User: Which surface of the Cu-Zn superoxide dismutase from Hydra vulgaris does this 65-residue minibinder cover?

Target: MWWYLFAIALNVNCAPVSQEDGNVIKRYPYIVRNENRIVALVELQGNNIKGEIWFDQSYNDATYIEGYISGVSPGKHGFHIHEFGKLSDGCKDAGAHYNPLMVNHGGNMDKVRHIGDLGNIDVGKDGVVQLSLKDTVVNLFGNYSVIGRTLVVHLNEDDLGKADNEESKKTGNAGPRIACGIIKRVMHY

Starting binder: MTPIEKFMRRKGKELGLTPEDYAEAVKRFDKHSSSGMSEESKQSMFTFLASRHLPMKALREGRLR

Co-folded model of the target and the binder:
């Protein structure tokens, strides 16, 4: 039994305020005006790895994926949505990449990719990455929604399907799963 | 007061956080930060976490039903 209070209309801090004519809808991350919109949260966890990642999508628009991850070794790490919302067995129970269309693995910028293929995160020297993605394939609405599925960070760099081996077309050779979290809906308006 | 603590207080006022929302933002920052982070990363992380105070409050309150 759940109810979500989303009642704030402030210019509190987020993106720059659009100062148009007085009746123009103002779009802040947390201002809702007569629209169908889903916001979801991932609490990412691993061994000394923590993350808070937000998914935000207005109907028929791109999904914005924004957050911070800390405690990861510097460099590129595969970043994927896996099919099942299960975190047990070191994130292995999340299953394979979310791939309901049964296509080959690719990078997030490729036309052919798993729905869950978000490419790599590029972790800074201090073990932190800021996420700021706009993705047109990930969807929070409808039958292919990623809500309730698992976001996973991998140990190795995703080769984006470009290596000359079968594993590249399945996982990008990204290797072990080092952190994961379920994509939980916060609100739907 | 440490430099990051000074920054967080200033940013919390700028964002208009209530004391409750500020305390929650600081708690989330402490959960996600590490001693090896640069000051720039600490400031950017806190700013991001604090800017999400409203949907975080909605999530917490949704469990009270």
């Amino acid at each position: 039994m759940w109810w979500y209070l989303f009642a704030i209309a402030l210019n509190v801090n987020c993106a720059p305020v659009s100062q148009e004519d007085g009746n123009v809808i103002k779009r802040y991350p947390y201002i809702v005006r007569n629209e169908n919109r889903i916001v979801a949260l991932v609490e990412l966890q691993g061994n000394n790895i923590k993350g808070e990642i937000w998914f935000d999508q207005s109907y028929n628009d791109a999904t914005y994926i924004e957050g911070y991850i800390s405690g990861v070794s510097p460099g590129k790490h595969g970043f994927h949505i896996h099919e099942f919302g299960k975190l047990s067995d070191g994130c292995k129970d999340a299953g394979a990449h979310y791939n309901p269309l049964m296509v080959n693995h690719g990078g997030n910028m490729d036309k052919v990719r798993h729905i869950g293929d978000l490419g790599n995160i590029d972790v800074g020297k201090d073990g932190v990455v800021q996420l700021s993605l706009k993705d047109t394939v990930v969807n929070l609405f409808g039958n292919y929604s990623v809500i309730g599925r698992t976001l996973v960070v991998h140990l190795n760099e995703d080769d984006l399907g470009k290596a000359d081996n079968e594993e590249s077309k399945k996982t990008g050779n990204a290797g072990p799963r080092i952190a994961c979290g379920i994509i939980k809906r916060v609100m739907h308006y | 007061m440490t430099p990051i603590e000074k920054f967080m207080r200033r940013k919390g006022k700028e964002l208009g956080l209530t004391p409750e929302d500020y305390a929650e933002a600081v708690k989330r920052f402490d959960k996600h930060s590490s001693s090896g982070m640069s000051e720039e990363s600490k400031q950017s992380m806190f700013t991001f976490l604090a800017s999400r105070h409203l949907p975080m409050k909605a999530l917490r309150e949704g469990r009270l039903r």

Advisor: It lies across a set of β-strands, where the target's W54, Y68 and V128 offer nonpolar surface among the acidic E43, E52, E66 and D126. The binder meets them with its second and third helices and the connecting loop. All structures and outcomes here are computer predictions, not measurements.

User: What does F48→L + R52→F + R65→F do to the binder? F48 rests against the target's W54, E66, G67 and Y68, R52 touches W54 and pairs with E66, and R65 has no steady partner.

Advisor: The modelled interface deteriorates, so the starting binder remains the working design. L48 no longer reaches W54, while F52 meets the target's P29 and W54, and F65 its M187. The binder moves, losing the salt bridges to E66 and E43. Those losses may outweigh the added nonpolar contact, but no edit can be singled out.

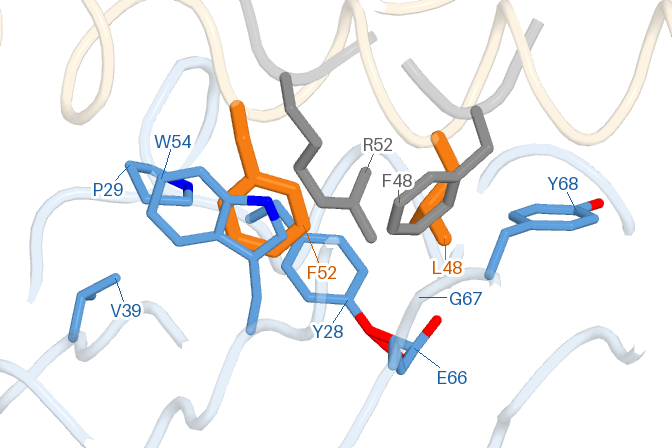
F48→L and R52→F near the target's W54, E66 and Y68, with old side chains gray, new ones orange and target residues blue. The close-ups each come from a single predicted structure, whose polar contacts are dashed; a bond that most other predictions lack is treated as absent in the text.

User: And P55→Q? That proline in helix 3 sits against the target's W54.

Advisor: This is expected to enhance affinity, and the mutant becomes the working design. The binder adopts a different pose, with Q55 only grazing the target's R37, so direct contact hardly explains the gain. Proline lacks the backbone NH needed for helical hydrogen bonding, and replacing it may let the helix settle better.

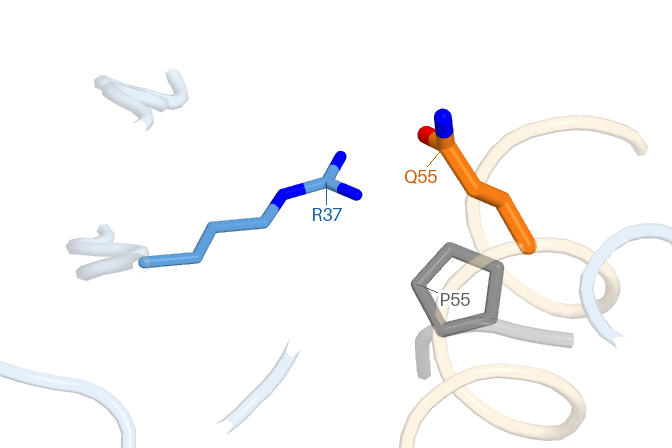
P55→Q beside the target's R37, with the old binder laid onto the new pose.

User: What about R28→V + M45→F + M56→T? R28 now forms salt bridges with the target's E43 and E52, M45 touches Y68, and M56 touches V39 and W54.

Advisor: Predicted affinity falls sharply, and the edits are dropped. No reliable placement emerges, so there are no new contacts to read. Losing a charge pair and reshaping two nonpolar contacts together may be too much, though the individual costs are unknown.

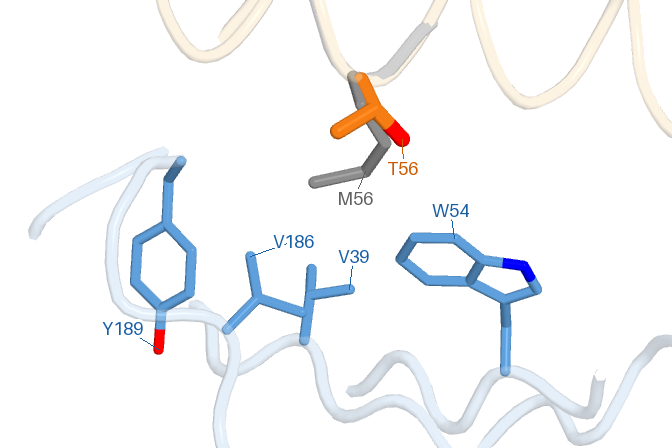
M56→T near the target's V39 and W54, with the mutant laid onto the earlier design's pose.

User: How does A58→N fare? The alanine, in helix 3, has no lasting target contact.

Advisor: The modelled interface is about as good as before, so A58 stays. The binder shifts, but N58 finds no steady partner either, which probably explains the indifference.

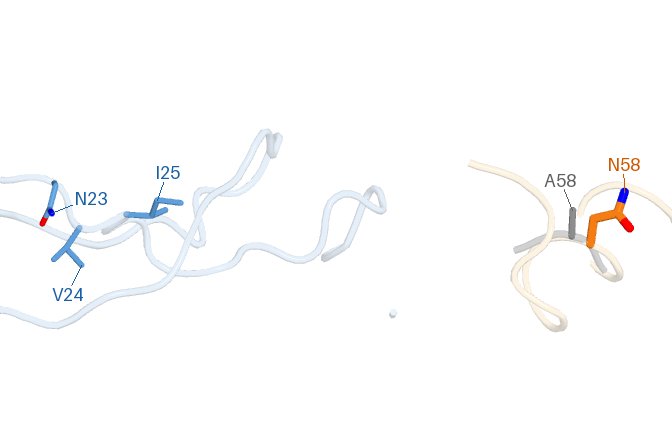
A58→N with the target's N23, V24 and I25.

User: L49 leans on the target's E52. What happens with L49→Y?

Advisor: Expected affinity hardly changes, and L49 is retained. Tyrosine makes the same contact with E52, suggesting room for either side chain. Additions elsewhere, including the binder's L59 against the target's Y189, bring no net benefit.

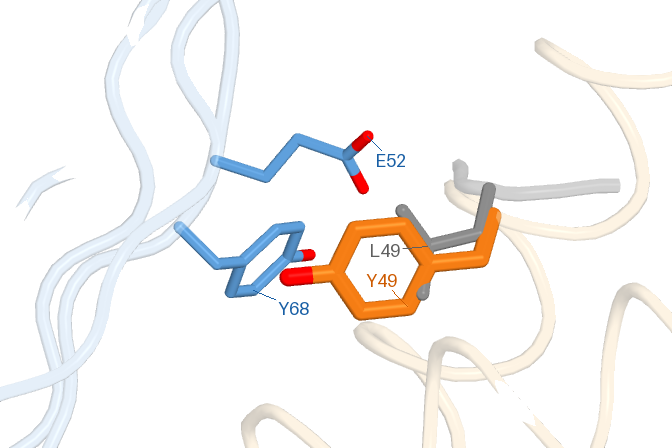
L49→Y beside the target's E52 and Y68.

User: Back at the contact-free A58, what does A58→Q give?

Advisor: No appreciable change in predicted affinity, so the working design stands. In an adjusted pose, Q58 hydrogen-bonds to the target's R27, and the binder's L59 meets Y189. A peripheral hydrogen bond may do little more than replace one with water.

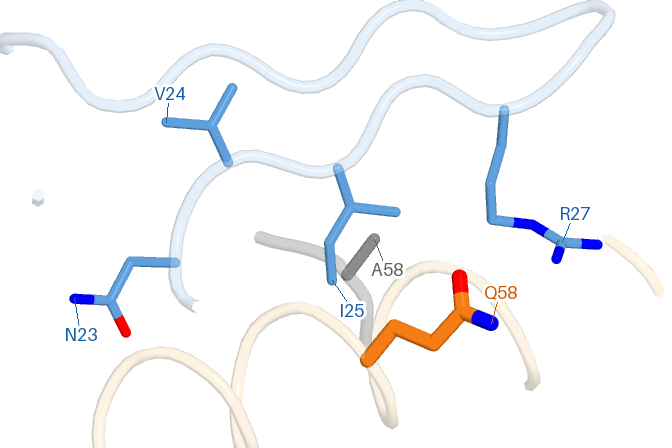
A58→Q near the target's R27 and I25.

User: And S44→N? The serine touches the target's Y68 and shares a backbone hydrogen bond with it.

Advisor: The modelled interface holds level, and the edit is not adopted. N44 gives up the close packing but keeps the backbone hydrogen bond, which may be the more useful part of this contact.

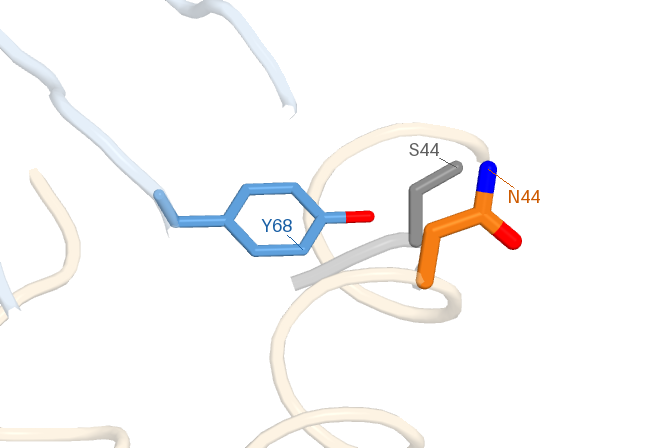
S44→N beside the target's Y68.

User: R52 lies against the target's W54 and forms salt bridges with its D56 and E66. What comes of R52→E?

Advisor: This is expected to reduce affinity greatly, so arginine stays. E52 of the binder still touches W54, but puts a negative charge next to E66. The binder is displaced, and its loop loses contacts with the target's K50 and D126. Turning attraction into repulsion is the likely cause.

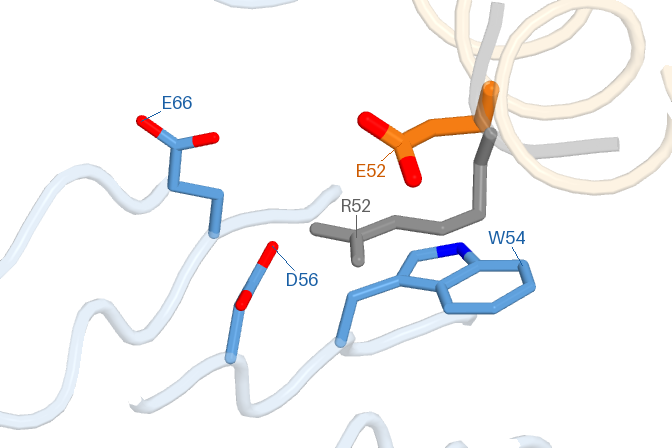
R52→E among the target's W54, D56 and E66.

User: What about F48→Y, where the ring spans the target's W54, E66, G67 and Y68?

Advisor: The modelled interface deteriorates, and F48 is kept. Y48 still touches W54, G67 and Y68 and hydrogen-bonds to the backbone of E66, but the binder moves and its L49 leaves the target's E52. The site seems to fit phenylalanine closely, so accommodating a hydroxyl may cost more than the bond returns.

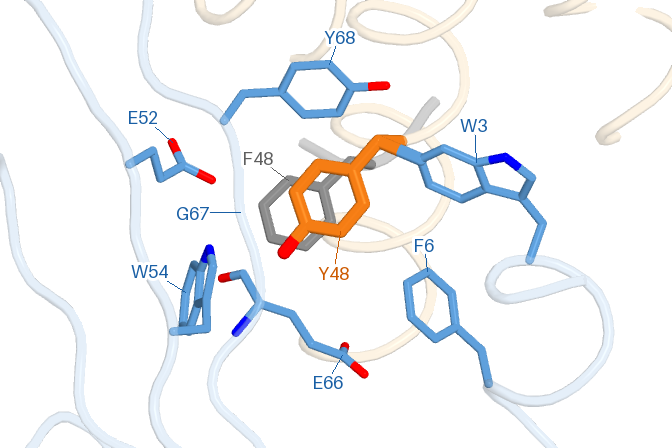
F48→Y among the target's W54, E66, G67 and Y68.

User: How does H32→R + M45→L + R65→F compare? H32 hydrogen-bonds to the target's E43, touches G51 and E52, and has a backbone hydrogen bond with S70. M45 touches Y68, and R65 has no steady contact.

Advisor: Predicted affinity drops steeply, and none of these carries forward. R32 forms salt bridges with E43 and E52 and keeps the S70 bond, L45 still meets Y68, and F65 finds no partner. The binder repositions, with R32 off G51 and L49 off E52. Arginine may be too bulky here, but the contacts do not explain so large a loss, and the other edits could contribute.

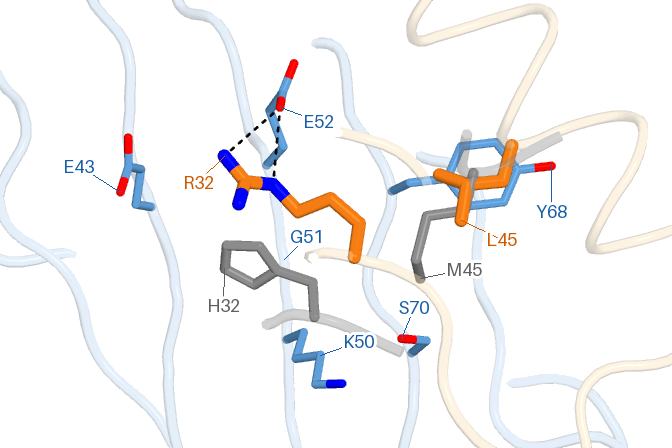
H32→R and M45→L near the target's E43, G51, E52 and Y68.

User: And R60→F? This helix 3 arginine makes no steady contact with the target.

Advisor: The modelled interface improves, making this the new working design. F60 nestles against the target's C-terminal V186, M187, H188 and Y189. As the pose adjusts, the binder's H53 and M56 also engage Y189, although R52 loses its bridge to the target's D56. The ring probably gives this tail a nonpolar surface to settle on, extending the interface.

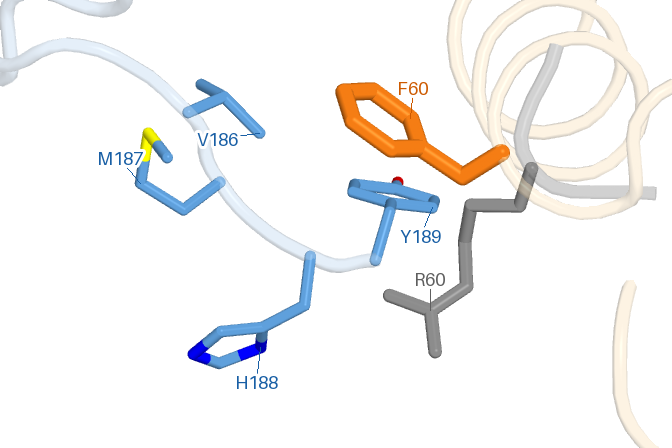
R60→F beside the target's V186, M187, H188 and Y189.

User: What does H32→T + S35→P + L64→I do? H32 still contacts the target's E43, G51, E52 and S70, while S35 and L64 sit in loops without steady partners.

Advisor: The combination is expected to enhance affinity, and all three edits join the working design. T32 keeps G51 and the backbone bond with S70 but releases E43 and E52. Neither P35 nor I64 makes steady contact, yet the binder's S34 now touches and hydrogen-bonds to S70. A smaller residue at 32 or a proline-stiffened loop could allow that approach, but their contributions cannot be separated.

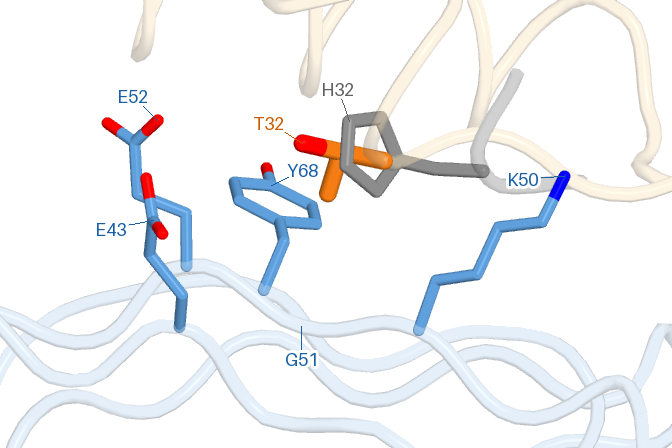
H32→T near the target's E43, G51 and E52.

User: H53 lies against the target's Y189 and hydrogen-bonds to it. What about H53→Q?

Advisor: Expected affinity is essentially unchanged, so H53 remains. Glutamine reproduces both interactions, though the binder's K57 loses touch with Y189. A polar side chain of similar reach appears sufficient.

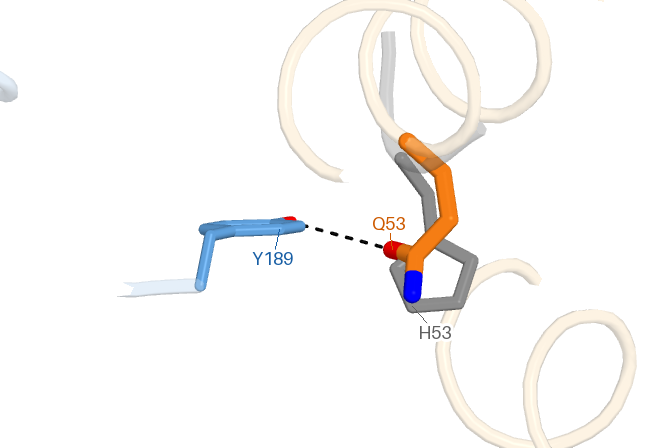
H53→Q beside the target's Y189.

User: And F48→Y + M56→A + K57→F? F48 occupies its patch from the target's W54 to Y68, M56 touches W54 and Y189, and K57 touches Y189.

Advisor: Here the modelled interface deteriorates, and the mutant is set aside. Y48 keeps the same neighbours, but A56 merely brushes the target's I31 and F57 has no steady partner. The binder shifts, R52 trades the target's E66 for D56, and hydrogen bonds to Y68 and Y189 disappear. F48→Y was already unfavorable alone in an earlier design, and weaker packing around Y189 may add to that.

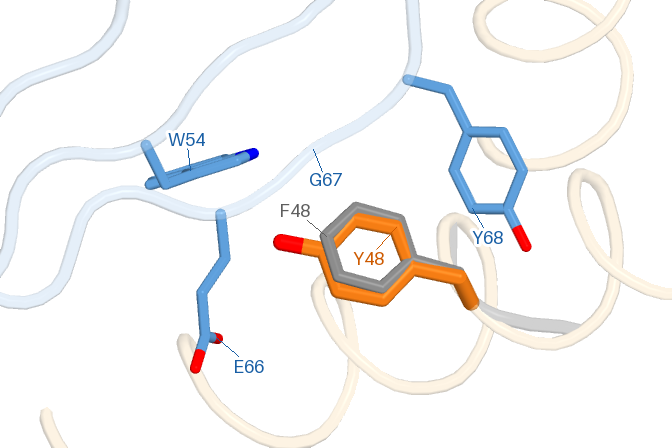
F48→Y among the target's W54, E66, G67 and Y68, with the old binder laid onto the new pose.

User: What happens with M37→S? That loop methionine touches the target's V128.

Advisor: Predicted affinity stays about level, and M37 is kept. S37 only skims the target's S70, D126 and V128. The binder's T32 gains contact with Y68 while S34 loses a hydrogen bond to S70. Methionine's contact here seems dispensable.

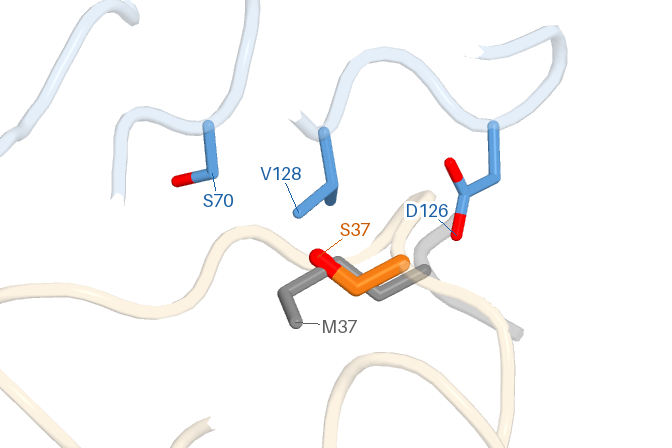
M37→S near the target's S70, D126 and V128.

User: Which design comes out best overall?

Advisor: The one carrying H32→T + S35→P + P55→Q + R60→F + L64→I. Its interface is confidently modelled, and its predicted affinity is far above that of the starting binder.

Final binder: MTPIEKFMRRKGKELGLTPEDYAEAVKRFDKTSSPGMSEESKQSMFTFLASRHLQMKALFEGRIR

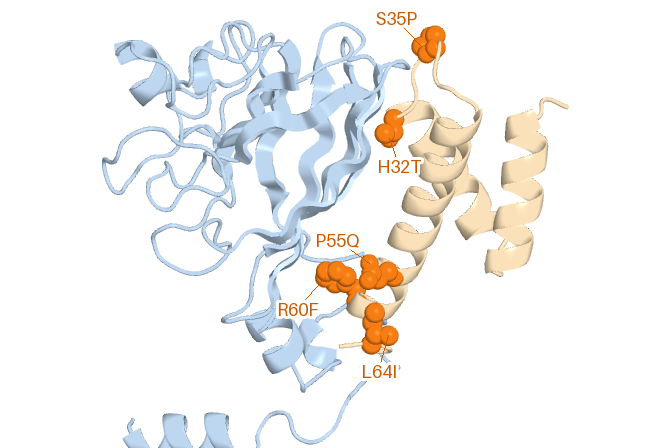
The final complex, with the target pale blue, the binder pale orange and side chains that differ from the start as orange spheres.

User: So what does this target want from a binder?

Advisor: The predictions favor phenylalanine at binder position 48, over the target's W54, G67 and Y68, and positive charge at 52, facing E66. They also favor phenylalanine at 60 against the target's C-terminal tail, supported by methionine at 56 and histidine or glutamine at 53.

Around this core, the best model pairs the binder's R28 and K31 with the target's E52 and E43. Small polar binder residues supply hydrogen bonds: T32 and S34 with the target's S70, S38 and S41 with D126, and S44 with Y68. Binder positions 37, 44, 49 and 58 tolerate the replacements tried.

The predictions argue against negative charge at 52, tyrosine at 48 and proline within helix 3 at 55. Arginine at 32 and replacements of M45 or M56 are suspect, though they appear only in combinations. An extra hydrogen bond or salt bridge does not by itself ensure better predicted binding, especially when the binder moves and gives up other contacts.